User: How can a nanobody grip a site that combines greasy helix surfaces, a strand's exposed backbone and scattered charges? The target is an archaeal Roadblock/LAMTOR2 domain-containing protein.

Target sequence: MTTKAELYLKALSDLEKSTGDVISTAIITHDGLIMASTKSDIMHRETFAAYGAATFKRADETIEELTGDNIDTLLYESKTKRVVTVRAGEYALLIVLTGKNVNIGMVLMNAQNTALKIKEL

Starting nanobody: QVQLQESGGGLVQAGGSLRLSCAASGTIRNIEATGWYRQAPGKERELVAGIASDGSTYYADSVKGRFTISRDNAKNTVYLQMNSLKPEDTAVYYCAVFILRSSTIYVYNNYWGQGTQVTVSS

Predicted structure:
């Protein structure tokens, strides 16, 4: 019997295998609670998830106010790191931390593939 | 605002070839990537090939060496050449585009076509 948690972790593991330069991945609720995560040694995982969800919500609200539309994906980056957050069905977000040695488009396409898997769970 | 039309699907014998097209129309700007996804009955939709705005490409392991993705910017069309087809390739094939909506805060929307059926008989 495969648990839902095991299926989430498999989806995240597959994402890391298919996409280069992935540092950490997580499935989180829209309120920032971790549902699954691949790296245990990222400092302040709970804070990262909470900030990630809040950032996505604020960006979504901003675009909705200006345009009437909702976003599918939010990306932000520093000089060395990139965070990509993808809507994964009604109840979840996929958050991916990468370096910058992977093409943005490749991350978008593979993260969307993973978000589709999560949505079906 | 963006419409995608897939074409080129059909019935083919194993070992055969098909060429899928994804033509984009409407308010077409700032496409970051175009991907081909497929969904077989009872299975999850999966990414099989993609092409980014800089021309770099992605292929799933199951299709490497058999499928080739390409882009014609003048026609706003992305192609998937599928050679050496196998019954396992039978699926509805969908294209998706990832459009940058705002560079002030980097947000994207993705748009999907309605799909084209590919059936590979043994």
């Amino acid at each position: 019997m495969t648990t839902k948690a095991e299926l989430y972790l498999k989806a995240l593991s597959d994402l890391e295998k298919s996409t280069g330069d992935v540092i950490s991945t997580a499935i989180i609720t829209h309120d920032g609670l971790i549902m699954a995560s691949t790296k245990s040694d990222i400092m302040h995982r709970e804070t990262f998830a909470a900030y990630g969800a809040a950032t996505f919500k604020r960006a979504d609200e901003t675009i909705e106010e200006l345009t009437g539309d909702n976003i599918d994906t939010l990306l932000y980056e520093s000089k060395t790191k990139r965070v990509v957050t993808v809507r994964a069905g009604e109840y979840a977000l996929l958050i991916v931390l990468t370096g910058k040695n992977v093409n943005i488009g490749m991350v978008l396409m593979n993260a969307q593939n993973t978000a589709l898997k999560i949505k079906e769970l | 605002q963006v419409q995608l039309q897939e074409s080129g699907g059909g019935l083919v014998q194993a070992g055969g070839s098909l060429r899928l097209s994804c033509a984009a129309s409407g308010t077409i700007r700032n496409i970051e990537a175009t991907g081909w996804y497929r969904q077989a009955p009872g299975k999850e939709r999966e990414l099989v090939a993609g092409i980014a705005s800089d021309g770099s490409t992605y292929y799933a392991d199951s299709v490497k060496g058999r499928f080739t993705i390409s882009r014609d910017n003048a026609k706003n069309t992305v192609y998937l050449q599928m050679n050496s087809l196998k019954p396992e390739d039978t699926a509805v094939y969908y294209c998706a585009v990832f459009i940058l909506r705002s560079s002030t805060i980097y947000v994207y929307n993705n748009y999907w076509g309605q799909g084209t059926q590919v059936t590979v008989s043994s």

Advisor: It has to cover nonpolar surface while giving buried polar groups a partner. Here the binder's CDR3 pairs with the target strand from Asp72 to Leu75, while CDR1, CDR2 and the framework cover the helix from Ile104 to Lys117. Numbering is sequential along each chain, not an antibody scheme. All structures and binding changes here are computed, not measured.

User: With the starting design as the template, what does E32F do?

Advisor: The modelled interaction gets weaker. In CDR1, Phe32 keeps the glutamate's contacts with target Ile104 and Leu108 and adds Gly105, but framework Tyr37 loses its hold on the helix. The rigid ring may shift how the binder sits.

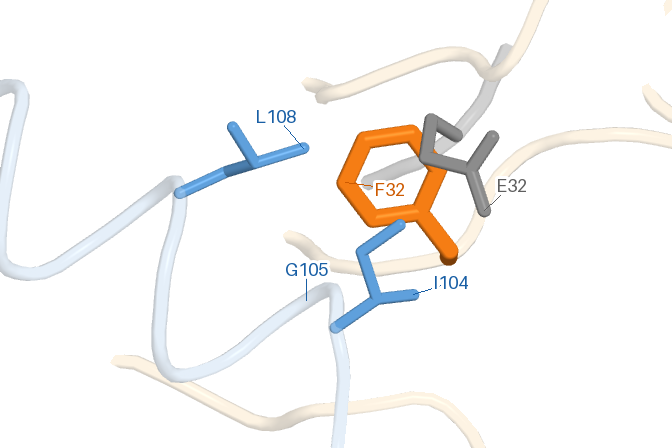
E32F beside target Ile104, Gly105 and Leu108, with the old side chain gray, the new one orange and target residues blue. Only one of the repeated predictions is pictured each time, with dashes for its possible hydrogen bonds; the text goes by what most predictions agree on, which may be fewer bonds.

User: And R101Y?

Advisor: It weakens the modelled interaction. This CDR3 position trades a salt bridge with target Asp69 for contacts with Ile63 and Thr67. Binder Tyr108 and Asn109 also lose hydrogen bonds to target Asp72, so looser strand pairing may be the cost.

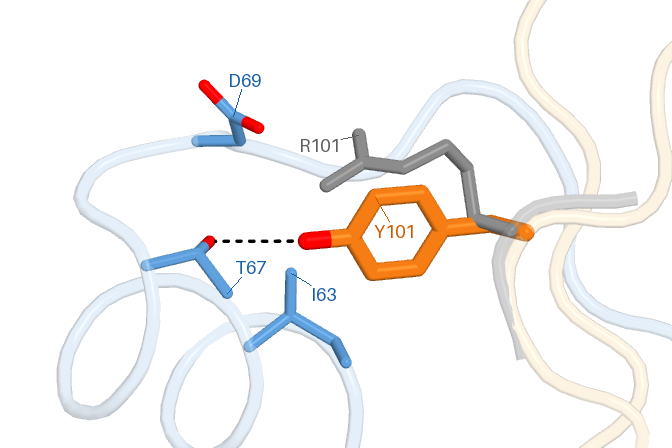
R101Y near target Ile63, Thr67 and Asp69.

User: What about S56V+N109K?

Advisor: The modelled interaction gets stronger, and this variant becomes the template. In CDR2, Val56 rests against target Met106, which serine only grazed. In CDR3, Lys109 keeps the hydrogen bond to target Asn70's backbone and turns the one with Asp72 into a salt bridge. Either edit could be responsible.

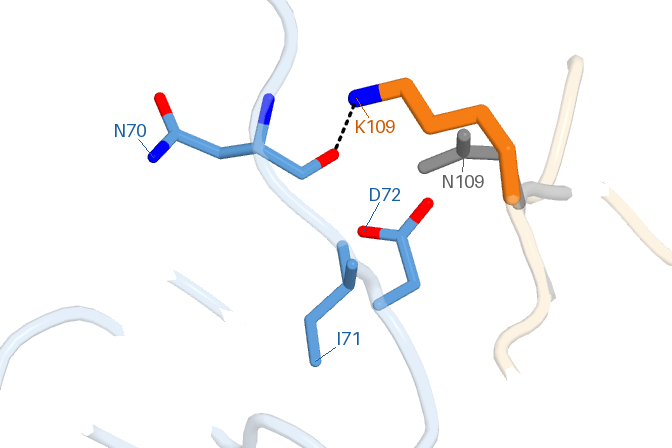
N109K with target Asn70, Ile71 and Asp72.

User: Y58F+Y108R?

Advisor: Predicted binding weakens. CDR2's Phe58 still meets target Met106, but CDR3's Arg108 loses the tyrosine's backbone bonds to Asp72 and Thr73 and its packing against Leu75 and Leu108. A charge probably suits that nonpolar patch poorly, though the edits are not separated.

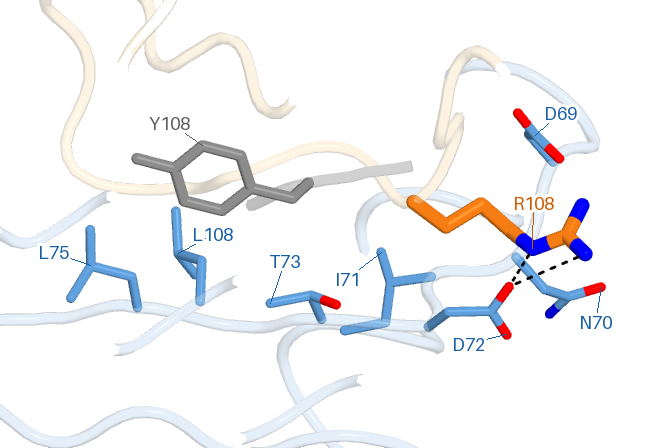
Y108R among target Asp72, Thr73, Leu75 and Leu108.

User: How does Y106R fare?

Advisor: The modelled interaction becomes much stronger, making this the template. CDR3's Arg106 preserves the backbone pairing and packing with target Leu75 and adds a salt bridge to Glu77. That attraction apparently outweighs the like charge of target Arg82 nearby.

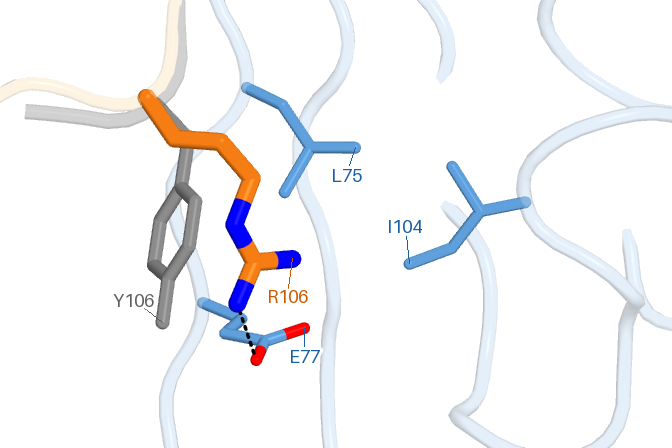
Y106R beside target Leu75, Glu77 and Ile104.

User: G35S+A52P+D54L+Y108P?

Advisor: Predicted binding is far weaker, with no reliable placement of the binder. Proline at 108 lacks the backbone NH used in strand pairing, and Leu54 cannot keep aspartate's hydrogen bond to target Asn103. Both are plausible causes, but neither is isolated.

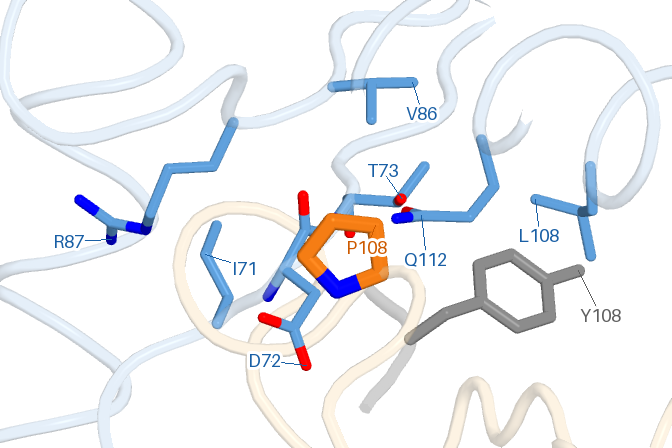
Y108P laid onto the template's pose, near target Ile71, Asp72, Thr73 and Leu108.

User: G50P+D54N+R106K+Y108M?

Advisor: This weakens the modelled interaction greatly and leaves the pose uncertain. Proline could distort the binder at Gly50, next to target Met109, and Met108 removes a ring from the strand contact. There are no dependable contacts to settle the cause.

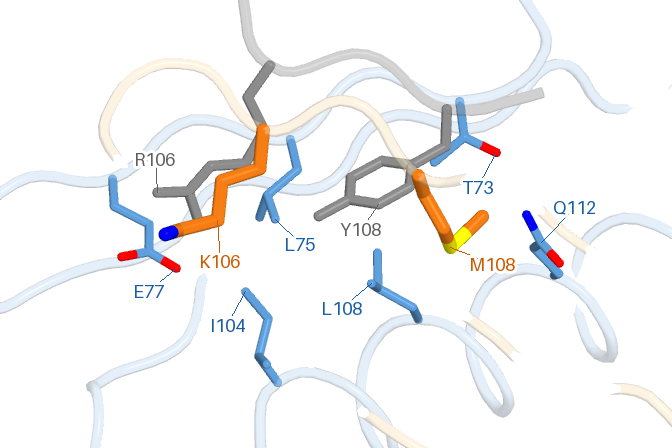
Y108M and R106K near target Thr73, Leu75, Glu77 and Leu108.

User: What happens with G50L+I51L+A52F+R101Y?

Advisor: The modelled interaction gets much weaker, again without a trustworthy pose. Binder Gly50 and Ala52 lie close to the target helix, so larger residues may crowd it. R101Y was also unfavorable alone.

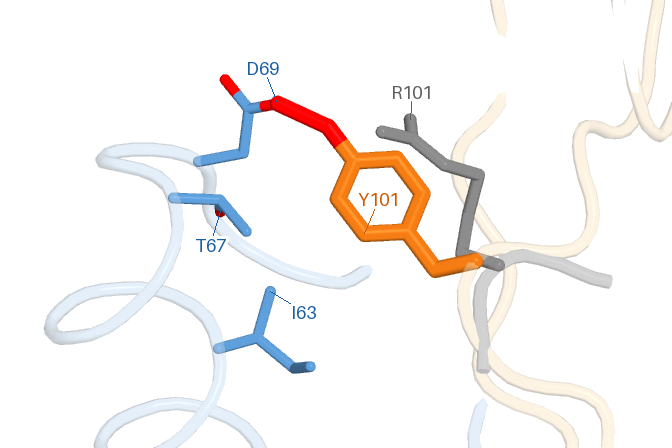
R101Y by target Ile63, Thr67 and Asp69.

User: A52S+R101L+I105P+Y108F?

Advisor: Together they strengthen the modelled interaction, giving a new template. Phe108 keeps the tyrosine's backbone bonds and packing, while Ser52, Leu101 and Pro105 only brush the target. The salt bridge to target Asp69 goes, and binder Lys109 now leans on that residue. Proline might stiffen CDR3, but the contacts do not explain the gain.

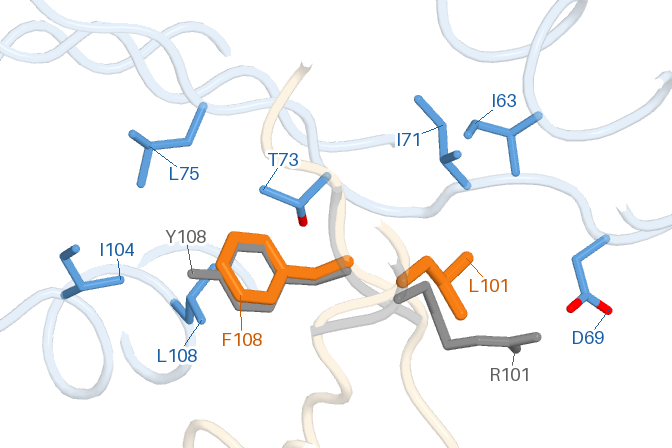
Y108F and R101L near target Ile63, Asp69, Leu75 and Leu108.

User: A33G?

Advisor: Predicted binding is about unchanged, so the template stays. CDR1 loses the alanine's contacts with target Gly105 and Met109, suggesting that its methyl group contributes little.

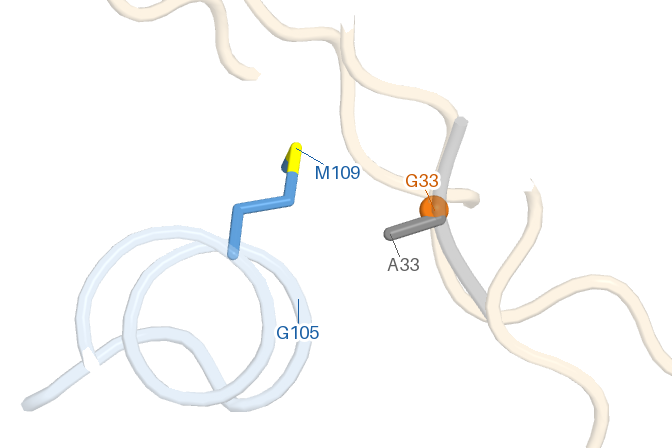
A33G opposite target Gly105 and Met109.

User: And G35N+G50A?

Advisor: The modelled interaction weakens sharply. Both new side chains only skim target Met109, as the glycines did, while binder Glu32 and Ala33 lose contacts with the start of the helix. Added bulk may push CDR1 away, though either edit could do it.

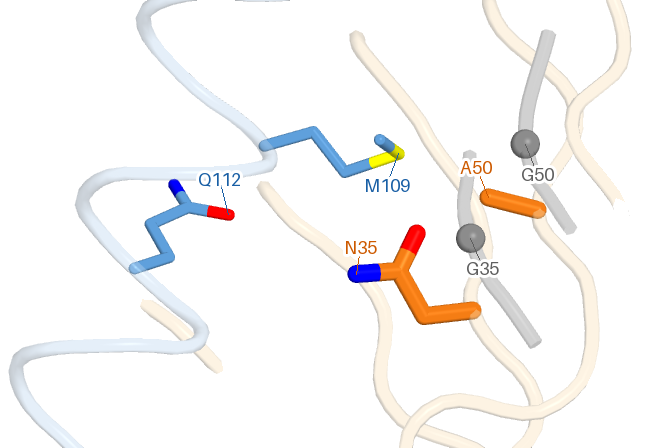
G35N and G50A facing target Met109 and Gln112.

User: What does S102K change?

Advisor: The modelled interaction holds level. CDR3's Lys102 lies against target Ile63, which serine hardly reached, but finds no charged partner, and binder Lys109 loses touch with Asp69. The edit is not kept.

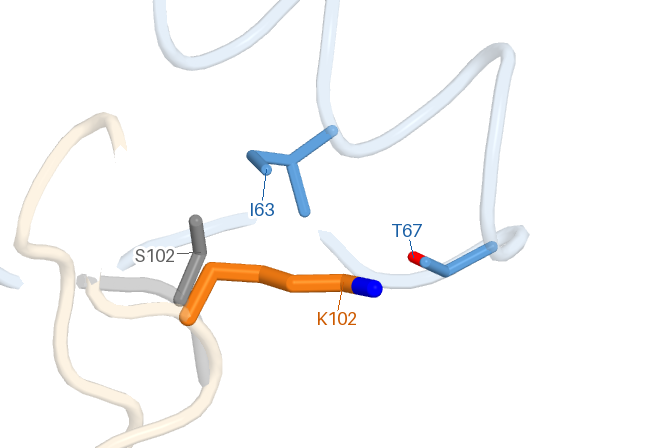
S102K near target Ile63 and Thr67.

User: F98N+N110D?

Advisor: Here the modelled interaction gets weaker. In CDR3, Asn98 hydrogen-bonds to target Gln112 but loses the phenylalanine's contact with Met109. Asp110 keeps its hydrogen bonds yet puts a negative charge beside target Asp72. Lost packing and repulsion may both contribute.

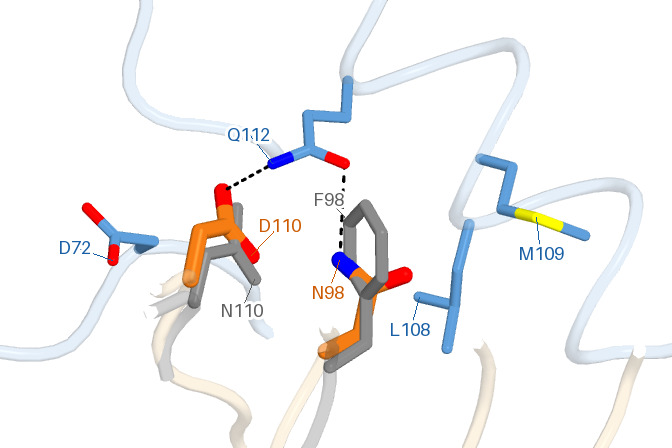
N110D and F98N with target Asp72, Leu108, Met109 and Gln112.

User: V56N?

Advisor: It makes no real difference to predicted binding, and Val56 stays. Asparagine gives up the close contact with target Met106 at little cost, hinting that Lys109 mattered more in the earlier pair.

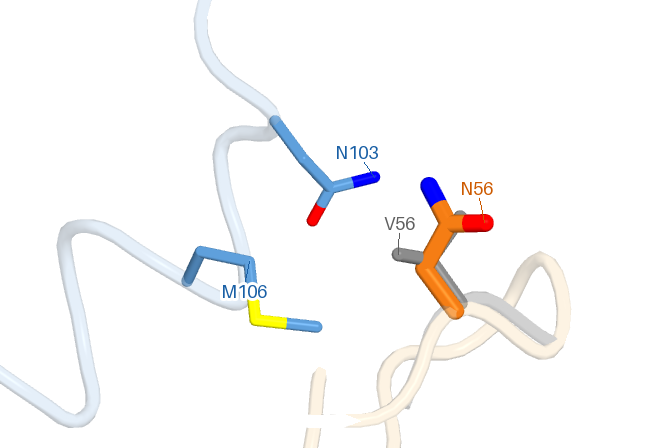
V56N beside target Asn103 and Met106.

User: How about E32M?

Advisor: The modelled interaction stays much the same. Methionine touches target Ile104 and Leu108 more lightly than glutamate does, so nonpolar character alone seems to add nothing here. Glu32 remains.

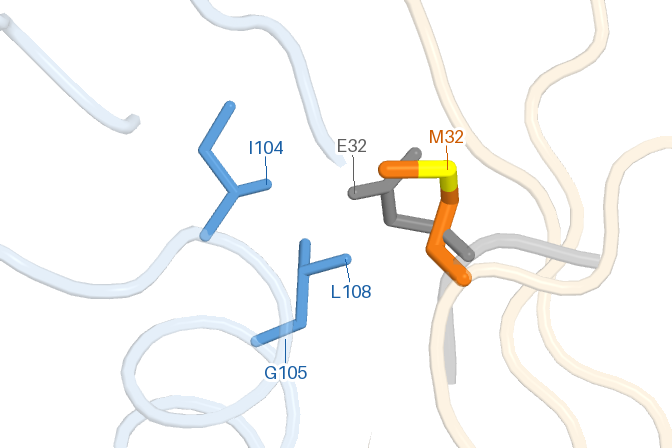
E32M near target Ile104, Gly105 and Leu108.

User: R106K by itself?

Advisor: Predicted strength is essentially unchanged, and the template keeps arginine. Lysine retains the Leu75 contacts and the Glu77 salt bridge without approaching target Arg82. Positive charge appears to be what counts.

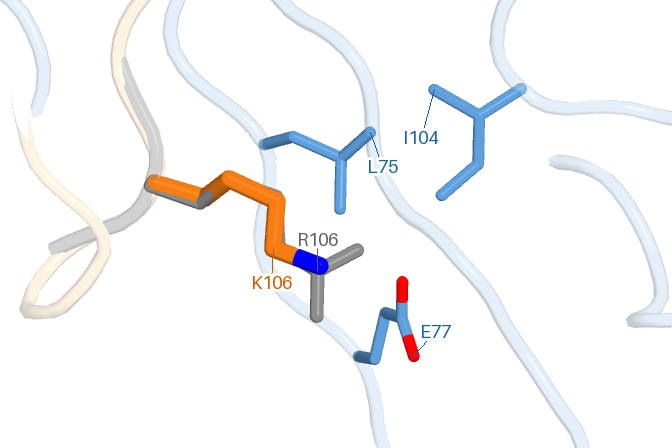
R106K with target Leu75, Glu77 and Ile104.

User: A33D+V56T?

Advisor: The pair weakens the modelled interaction. Asp33 loses target Met109, Thr56 loses Met106, and binder Glu32 slips off the helix, despite a new salt bridge from framework Glu44 to target Lys117. Since Gly33 and Asn56 were tolerated, a charge facing the nonpolar helix is the likelier cause.

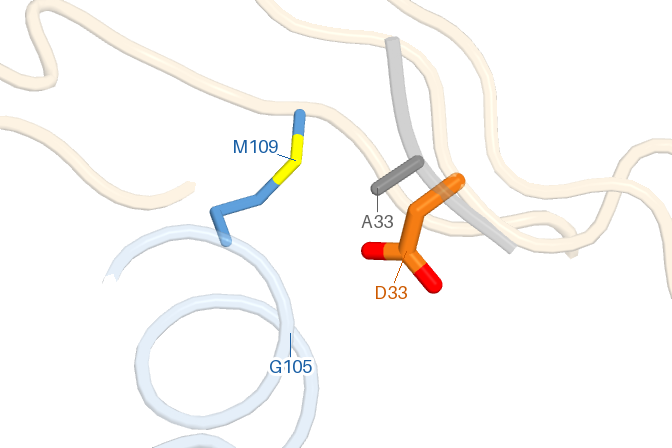
A33D facing target Gly105 and Met109.

User: And F98V+K109L?

Advisor: The modelled interaction gets far weaker. Val98 scarcely reaches target Leu108 and loses Met109 and Gln112. Leu109 meets Asp69 and Ile71 but drops the hydrogen bond to Asn70. Framework contacts with the helix also loosen, and the edits' shares are unknown.

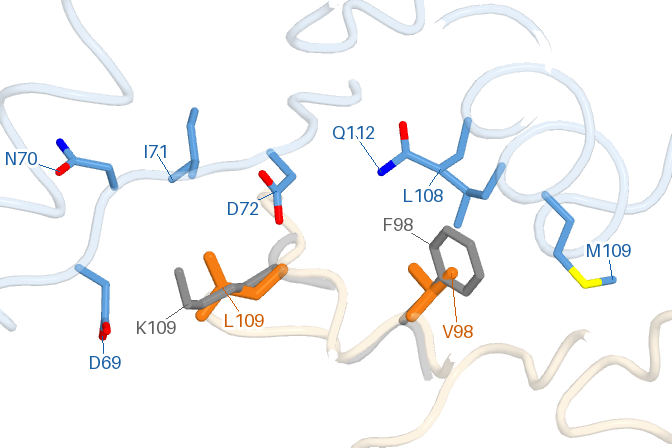
K109L and F98V near target Asp69, Asn70, Leu108 and Met109.

User: Which design comes out best, and what does this target want?

Advisor: The best carries A52S+S56V+R101L+I105P+Y106R+Y108F+N109K. Its predicted binding is far stronger than the starting design's, with a confidently modelled interface.

Final nanobody: QVQLQESGGGLVQAGGSLRLSCAASGTIRNIEATGWYRQAPGKERELVAGISSDGVTYYADSVKGRFTISRDNAKNTVYLQMNSLKPEDTAVYYCAVFILLSSTPRVFKNYWGQGTQVTVSS

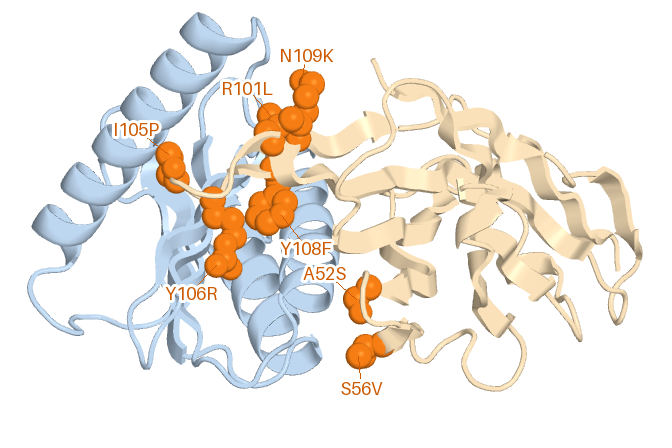
The final complex, with the target pale blue, the binder pale orange and side chains that differ from the start as orange spheres.

The predictions favor a CDR3 whose backbone pairs with the target strand through binder positions 106, 108 and 110. The clearest gain is arginine or lysine at 106, facing target Glu77. Designs with several edits also point to an aromatic ring at 108 over target Leu75 and Leu108, phenylalanine at 98 against Met109, lysine at 109 by the acidic Asp69 to Asp72 stretch, and neutral asparagine at 110.

On the helix, the favored designs keep framework Tyr37, Leu47 and Trp112 in contact, though these were never varied, and keep glycine at binder positions 35 and 50. The predictions argue against phenylalanine at 32 and tyrosine at 101 and, less directly, against bulk at those glycines, proline or arginine at 108, and negative charge at 33 or 110.